Side-chain replacements in a nanobody directed at Saccharibacillus Prp

The target is the ribosomal-processing cysteine protease Prp from Saccharibacillus.

Target sequence: MNSWDEDNPNPFVIRFYYNRKMTLCGFIAQGIIHSAPYGQDIVAAGVSTLVINTVHSLQELTKDKAEAAMTQNYTRCLLLDLQQRNRGSREAAVLLQSFEMGIYSIRNSYGEEHITIEQIQR

Starting nanobody, numbered sequentially: QVQLQESGGGLVQAGGSLRLSCAASGNRFRFHSFGWYRQAPGKEREFVAAIMIDGNEFYADSVKGRFTISRDNAKNTVYLQMNSLKPEDTAVYYCASGRWLYWGQGTQVTVSS

Folding the sequences together gives this model.
């Protein structure tokens, strides 16, 4: 058993998706952060706010068609035209970049044991 | 703001090597991913290589096995080691950071046959 299993049995996992030109085109967020003795509730609130705000902003403030699904412990938001054709609005690119910056900021502030980040190129 | 300055470009014969450097000014270098892009005359800028905050590396298919990206957080510098250079690698090479909001001025790489 590696040591990280003991510290966070239900970690937040954020998967960032990049196209062949390394443009960020979406993400999948997984995990429910329950109350914890140290820092966990703050991380859950921060990540959840960034996820919800980003999906909503893409839908309301851009012309892009986002493939979005959101449940209590799973969010997928992918801009397929951006992924497949590198075609997307500047507004969407900025919103996705802002989300990525925010997730890294939370992880850097509270530690890697609270958020696992993966980068996937397709 | 982050300012980026590339160096190390030049003229080299096919099969040769060059090492590009990208010096970053400003704080929070370790919180940024960095990428190298290139643009040949009359063509769109294309992705070459990227290194993530975690150290994960991504490469364009055309450079895999020949180019290596690395970073030195202590020196706030990103490198692109380019080996087995081909005339098709001739371009202006740009360093990018901040999810590509910040770009350097570019450095010319010319590979003669």
């Amino acid at each position: 058993m590696n040591s990280w299993d003991e510290d966070n049995p239900n970690p937040f996992v954020i998967r960032f998706y990049y196209n062949r030109k390394m443009t960020l085109c979406g993400f999948i967020a997984q995990g429910i952060i329950h109350s914890a003795p140290y820092g966990q509730d703050i991380v859950a609130a921060g990540v959840s706010t960034l996820v919800i705000n980003t999906v909503h902003s893409l839908q309301e403030l851009t012309k892009d068609k986002a493939e979005a699904a959101m449940t209590q412990n799973y969010t997928r938001c992918l801009l397929l035209d951006l992924q497949q054709r590198n075609r997307g609005s500047r507004e969407a690119a900025v919103l996705l970049q802002s989300f990525e910056m925010g997730i890294y900021s939370i992880r850097n502030s509270y530690g890697e044991e609270h958020i696992t980040i993966e980068q996937i190129q397709r | 703001q982050v300012q980026l300055q590339e160096s190390g470009g030049g003229l080299v014969q096919a099969g040769g090597s060059l090492r590009l450097s990208c010096a970053a000014s400003g704080n929070r270098f370790r919180f940024h991913s960095f990428g190298w892009y290139r643009q040949a005359p009359g063509k769109e800028r294309e992705f070459v290589a990227a290194i993530m905050i975690d150290g994960n590396e991504f490469y364009a298919d055309s450079v895999k096995g020949r180019f290596t990206i690395s970073r030195d957080n202590a020196k706030n510098t990103v490198y692109l080691q380019m080996n087995s250079l081909k005339p098709e690698d001739t371009a202006v090479y740009y360093c990018a950071s901040g999810r590509w909001l910040y770009w350097g001025q570019g450095t010319q790489v010319t590979v003669s046959s």

All structures and binding effects here are model predictions, and experiments might show something different.

The first candidate carries p.Asn56Phe and p.Phe58Tyr in CDR2 and is strongly disfavored by the calculation against the starting design, the initial reference. There, binder Asn56 hydrogen-bonds to target Gln119, while binder Phe58 lies against target Met22, Gln119 and Gln121. The candidate cannot be placed reliably, so its contacts are unknown.

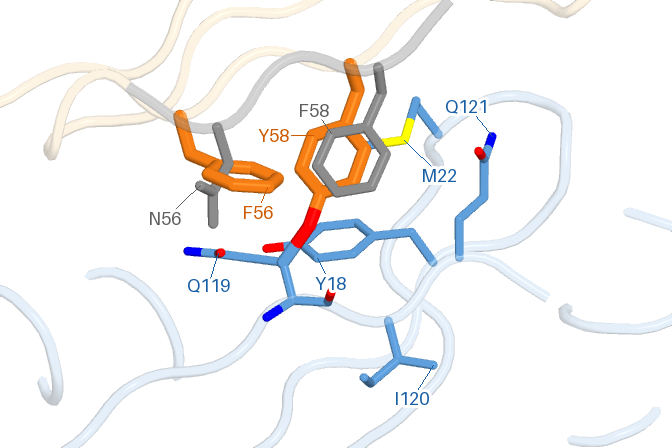
p.Asn56Phe and p.Phe58Tyr near target Met22, Gln119 and Gln121, with old side chains gray, new ones orange and target residues blue. These views use one predicted model apiece and draw its polar contacts as dashes; the discussion ignores those that don't recur across predictions.

Combining p.Ile53Val and p.Phe58Met in CDR2 with p.Arg99Lys in CDR3 is disfavored. In the reference, Ile53 touches target Tyr104 and Arg99 forms a salt bridge with target Glu100. Although the replacements preserve hydrophobicity or charge, no dependable binding geometry emerges.

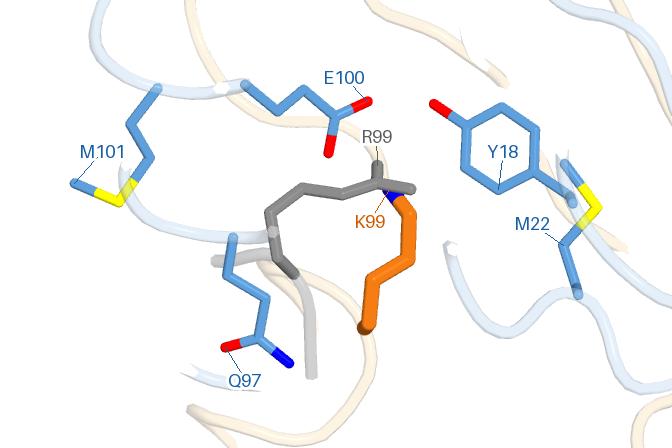
p.Arg99Lys overlaid on the reference pose, near target Gln97 and Glu100.

Pairing p.Arg28Thr in CDR1 with p.Gly98Leu in CDR3 is strongly favored. Binder position 28 has no stable contact before or after. Leu98, unlike glycine, reaches target Met22, as binder Ala50 now does, while binder Arg99 loses its salt bridge. Better burial of the methionine may explain the gain, although neither replacement is tested alone. Both enter the reference.

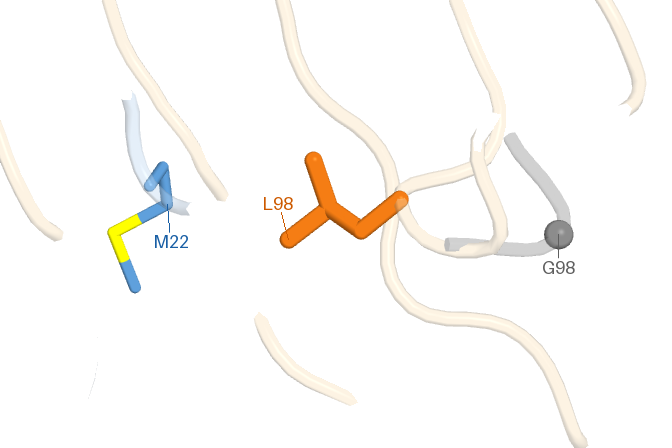
p.Gly98Leu beside target Met22, with the earlier binder overlaid on the new pose.

The candidate with p.Phe31Leu in CDR1, p.Ile53Ala in CDR2 and p.Trp100Gly in CDR3 is disfavored. Leu31 gains a contact with target Tyr104, which Ala53 still touches, and binder position 100 only grazes target Gln97 either way. Binder Asp54 trades its salt bridge with target Arg107 for a hydrogen bond to Gln119, and binder Arg99 regains its bridge. Glycine may loosen CDR3, but the contacts give no clear cause.

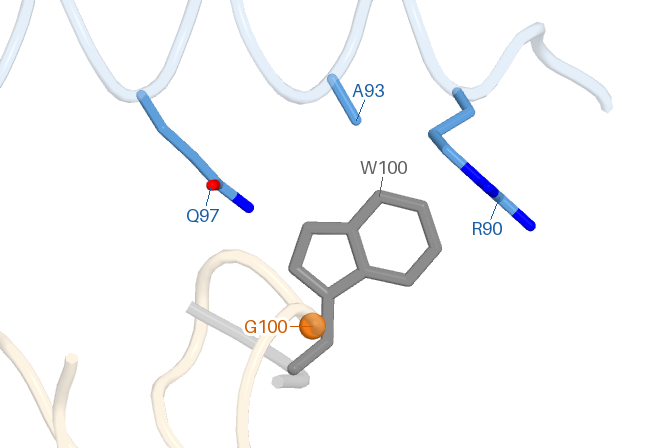
p.Trp100Gly near target Arg90, Ala93 and Gln97.

The calculation strongly disfavors p.Met52Trp in CDR2 with p.Arg99Ile. Reference Met52 sits among target Tyr18, Met22 and Gln119, whereas Arg99 only skims the surface. The candidate has no reliable placement, possibly because the indole is too bulky for the methionine's site.

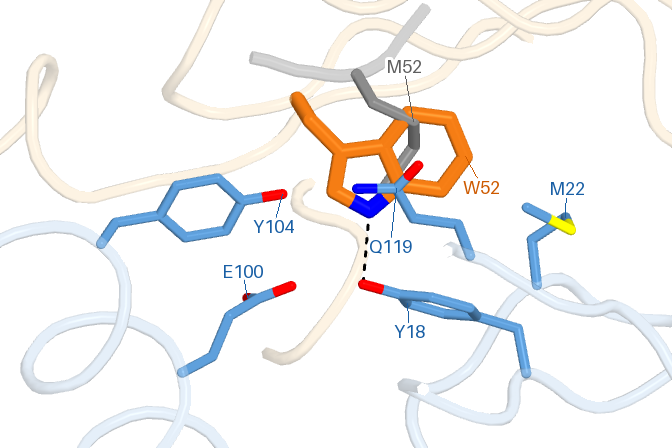
p.Met52Trp among target Tyr18, Met22 and Gln119.

Together, p.Ala50Gly and p.Ile53Trp in CDR2 and p.Leu98Phe are strongly disfavored. They alter the binder's Ala50 and Leu98 contacts with target Met22 and enlarge the side chain facing target Tyr104. Poorer shape matching is plausible, but the modelled complex is too uncertain to show it.

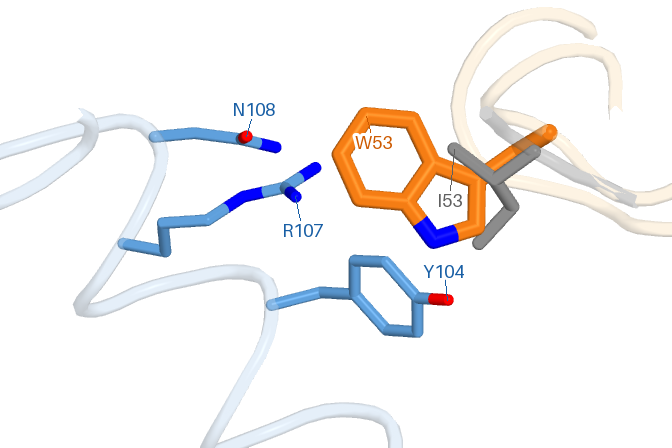
p.Ile53Trp overlaid on the reference pose, near target Tyr104, Arg107 and Asn108.

With p.Arg30Ser in CDR1 and p.Met52Phe, the design is strongly disfavored. Binder position 30 has no lasting contact in either form. Phe52 keeps the methionine's target partners, but binder Ala50 leaves target Met22. This small difference does not readily explain so large a decline.

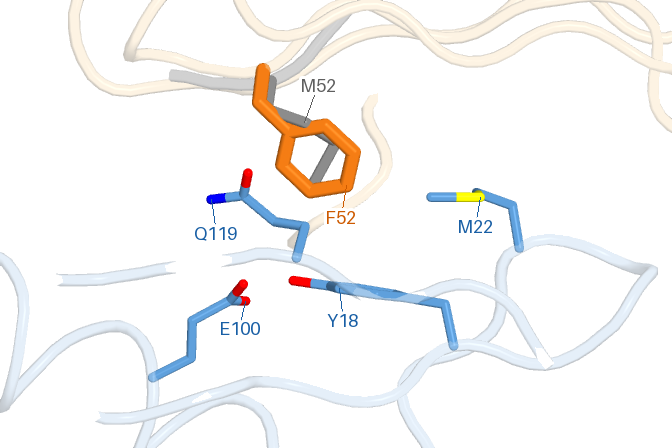
p.Met52Phe among target Tyr18, Met22 and Gln119.

The set p.Asp54Asn and p.Tyr59Phe in CDR2 with p.Leu98Val is strongly disfavored. Neutral Asn54 exchanges the salt bridge to target Arg107 for hydrogen bonds to target Tyr104 and Gln119, and binder position 59 loses a marginal contact. Val98 bonds through its backbone to target Gln97, but it and binder Ala50 no longer cover target Met22. New contacts from binder Arg99 and Leu101 apparently do not compensate.

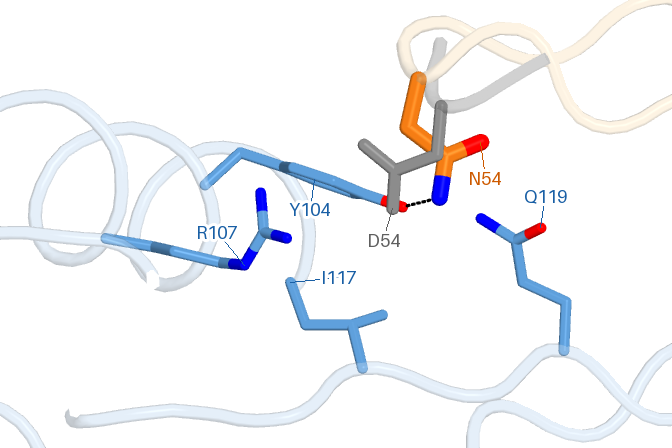
p.Asp54Asn near target Tyr104, Arg107 and Gln119.

Changing CDR2 by p.Met52Tyr, p.Asp54Val and p.Asn56Ser is strongly disfavored. Valine cannot reproduce the aspartate's pairing with target Arg107, and serine may be too short to reach target Gln119 as asparagine does. No trustworthy structure is available to check either idea.

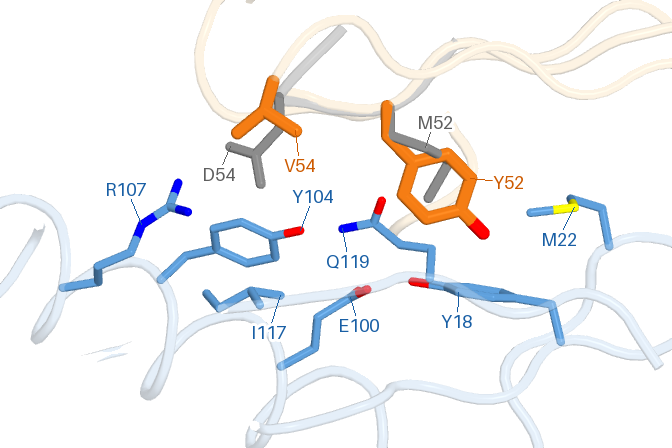
p.Met52Tyr and p.Asp54Val overlaid on the reference pose, near target Tyr18, Arg107 and Gln119.

The pair p.Met52Phe and p.Asp54Asn is strongly disfavored by the calculation. It puts a rigid ring in place of the flexible chain beside target Met22 and removes the charge facing target Arg107. The binder's position is unresolved, leaving the cause open.

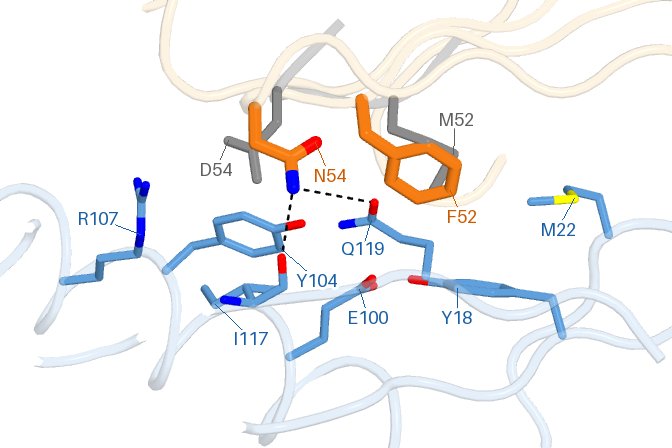
p.Met52Phe and p.Asp54Asn near target Met22, Arg107 and Gln119.

A candidate bearing p.Ala50Gly, p.Arg99Gly and p.Trp100Met is strongly disfavored. The binder shifts, Gly50 loses the alanine's contact with target Met22, and binder positions 99 and 100 remain peripheral. Although binder Leu101 gains target Gln97, lost packing and added glycine flexibility may cost more.

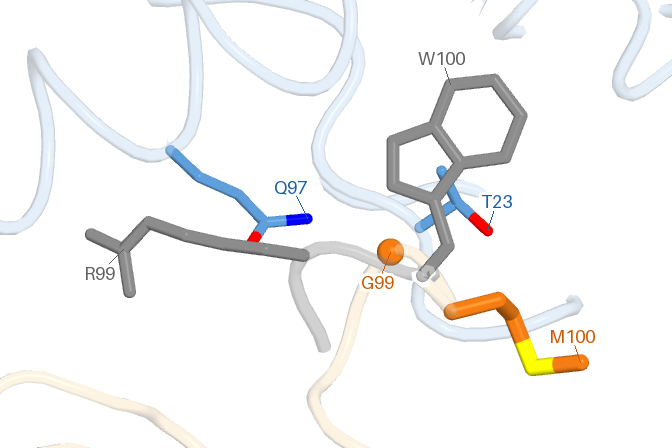
p.Arg99Gly and p.Trp100Met near target Thr23 and Gln97, with the earlier binder overlaid on the new pose.

The combination of p.Phe31Leu and p.Arg99Ser is roughly neutral and is not retained. In a shifted pose, Leu31 reaches target Met101, and Ser99 replaces the arginine's glancing contacts with a hydrogen bond to target Gln97, which binder His32 also bonds. Loss of the bridge from binder Asp54 to target Arg107 may offset these gains.

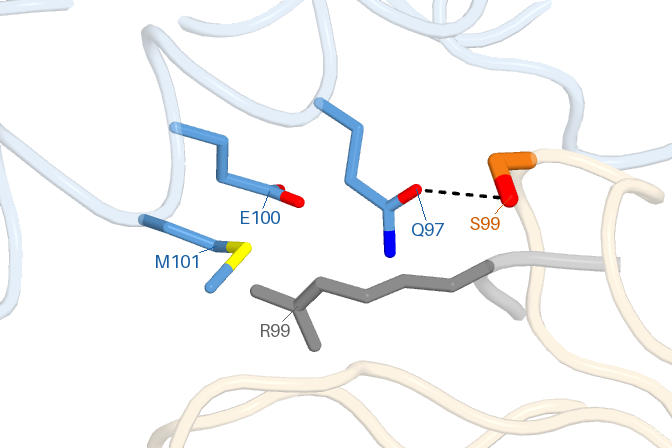
p.Arg99Ser near target Gln97, Glu100 and Met101.

Introducing p.Ala50Trp, p.Met52Asn and p.Trp100His is strongly disfavored. Trp50 still touches target Met22, and His100 gains target Thr23. Asn52 hydrogen-bonds to target Gln119 but abandons Tyr18 and Met22, while binder Asn56 and Phe58 lose their hold on that glutamine. A short polar residue probably suits this largely hydrophobic site poorly.

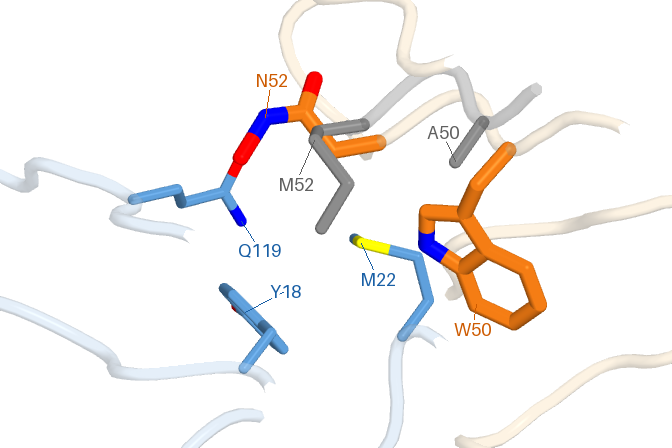
p.Met52Asn and p.Ala50Trp near target Tyr18, Met22 and Gln119.

The candidate with p.Phe31Leu, p.Ile53Ala and p.Arg99Ser is strongly favored and becomes the reference. The binder shifts, and Leu31 lies across target helix residues Met101, Tyr104 and Ser105, where phenylalanine had no stable contact. Ala53 keeps target Tyr104, binder Ser99 and His32 hydrogen-bond to target Gln97, and framework Tyr37 bonds to the target Met22 backbone. Some packing by binder Phe47, Met52 and Phe58 is lost. Only p.Ile53Ala separates this candidate from the neutral one, suggesting that the smaller side chain lets this combination settle against the helix. It does not suffice in the earlier candidate containing Arg99 and Gly100.

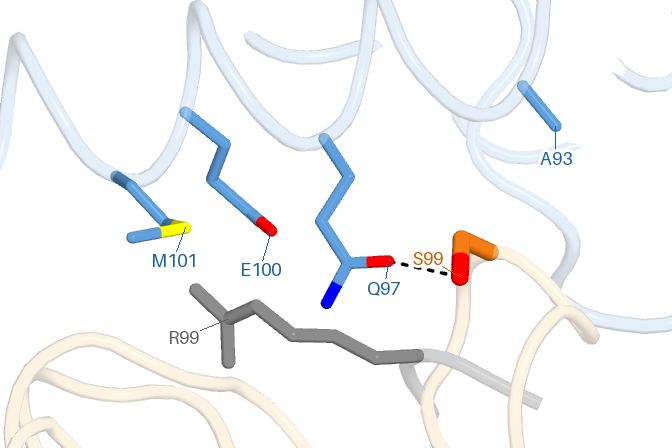
p.Arg99Ser near target Ala93, Gln97, Glu100 and Met101.

Adding p.Ser33Lys in CDR1, p.Asn56Thr in CDR2 and p.Leu101Trp in CDR3 is strongly disfavored. Lys33 turns a faint contact with target Glu100 into a salt bridge, and Thr56 preserves the bond to target Gln119. However, Trp101 touches target Thr23 instead of the leucine's helical patch of Arg90, Ala93, Val94 and Gln97. This loss, with that of the recently gained bonds from binder His32 and Tyr37, probably outweighs the new charge pair.

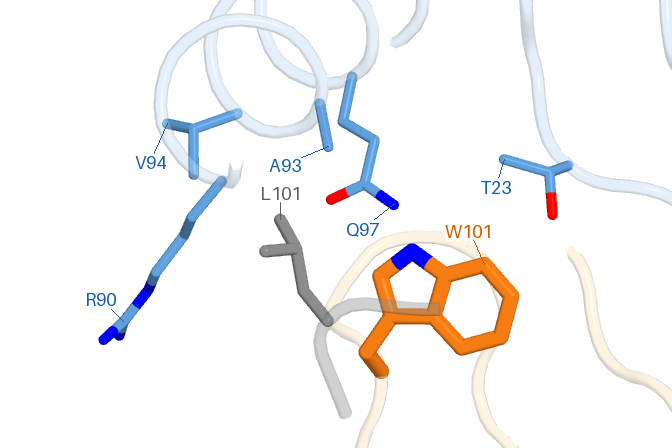
p.Leu101Trp near target Thr23, Arg90, Ala93, Val94 and Gln97.

The replacements p.Ala50Val, p.Asn56Ile and p.Phe58Tyr are strongly disfavored as a group. Val50 stays on target Met22, but binder Tyr58 and Leu98 lose it, and Ile56 cannot make the asparagine's hydrogen bond to target Gln119. Either kind of loss could contribute.

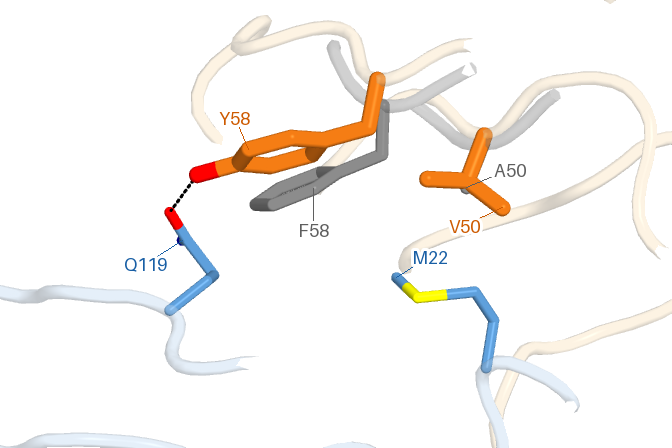
p.Phe58Tyr and p.Ala50Val near target Met22 and Gln119.

Combining p.His32Leu in CDR1 with p.Met52Phe and p.Asp54Asn is favored, and all three enter the reference. Leu32 loses the histidine's hydrogen bond but stays against target Gln97 and Met101. Phe52 adds target Met22 to its position's contacts as binder Leu98 leaves it. Asn54 keeps target Tyr104 and Gln119 and adds a bond to the target Ile117 backbone, plausibly because its amide can donate hydrogen bonds. Binder Ser33 also bonds to target Glu100. The same CDR2 pair is strongly disfavored earlier, so its value appears to depend on Leu32, the shifted pose, or both.

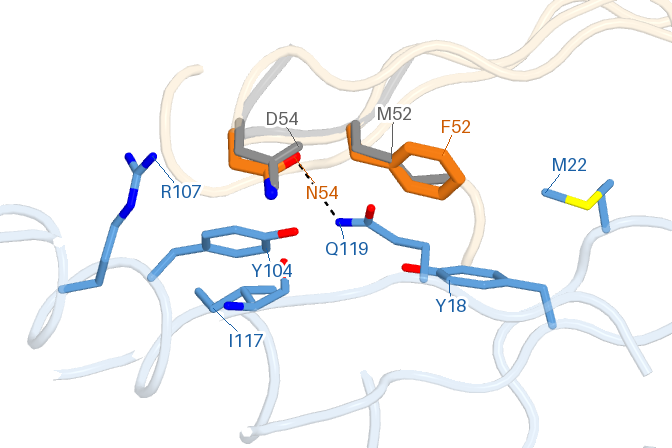
p.Asp54Asn and p.Met52Phe near target Tyr18, Met22, Ile117 and Gln119.

The set p.Leu31Ile, p.Phe52Val and p.Phe58His is strongly disfavored. Ile31 loses target Ser105, Val52 loses target Tyr18 and Met22, and His58 loses target Gln121. The hydrogen bonds of binder Ser33 and Asn54 also disappear. Binder Ala50 and Leu98 return to target Met22, but the smaller or differently branched replacements seem to fill the interface less well.

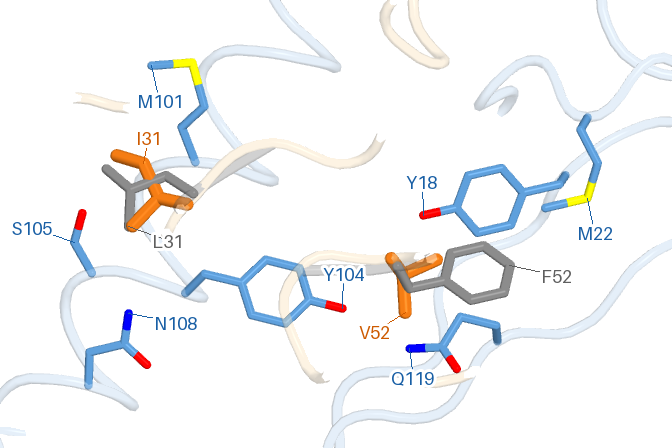
p.Leu31Ile and p.Phe52Val near target Tyr18, Met22, Met101 and Tyr104.

The best design overall carries p.Arg28Thr, p.Phe31Leu, p.His32Leu, p.Met52Phe, p.Ile53Ala, p.Asp54Asn, p.Gly98Leu and p.Arg99Ser. The calculation strongly favors it over the start and predicts its interface confidently.

Final sequence: QVQLQESGGGLVQAGGSLRLSCAASGNTFRLLSFGWYRQAPGKEREFVAAIFANGNEFYADSVKGRFTISRDNAKNTVYLQMNSLKPEDTAVYYCASLSWLYWGQGTQVTVSS

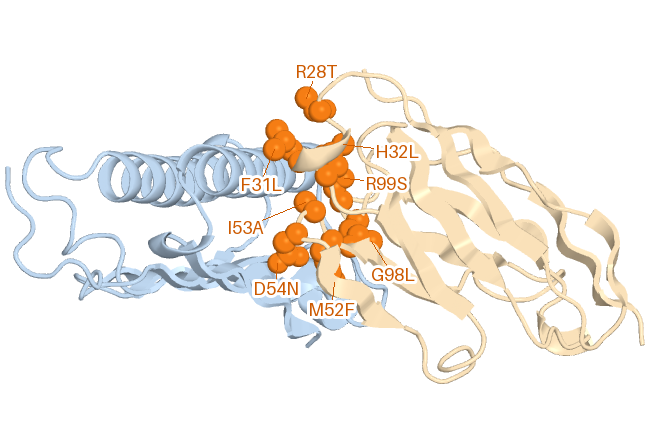
The final complex, with the target pale blue, the binder pale orange and side chains that differ from the start as orange spheres.

The predictions favor a binder that meets the target helix with compact side chains: leucines at 31 and 32 against target Met101, alanine at 53 against Tyr104, leucine at 101 on the patch around Val94, and serines at 33 and 99 bonding to Glu100 and Gln97. They also favor hydrophobic cover for target Tyr18 and Met22, supplied by binder Phe52, Phe58 and Leu98, and hydrogen bonds to target Gln119 from binder Asn54 and Asn56. Binder Tyr37, Glu44, Phe47 and Trp100 hold the target loop from Lys21 to Thr23, with the glutamate pairing with the lysine.

Combinations that put tryptophan at binder position 52, 53 or 101, a short side chain at 52, tyrosine at 58, or glycine at 50, 99 or 100 are disfavored, although these effects are not isolated. Close fit appears to matter more than salt bridges to target Glu100 or Arg107, and binder Phe52 and Asn54 are favored only alongside the reshaped surface that faces the helix.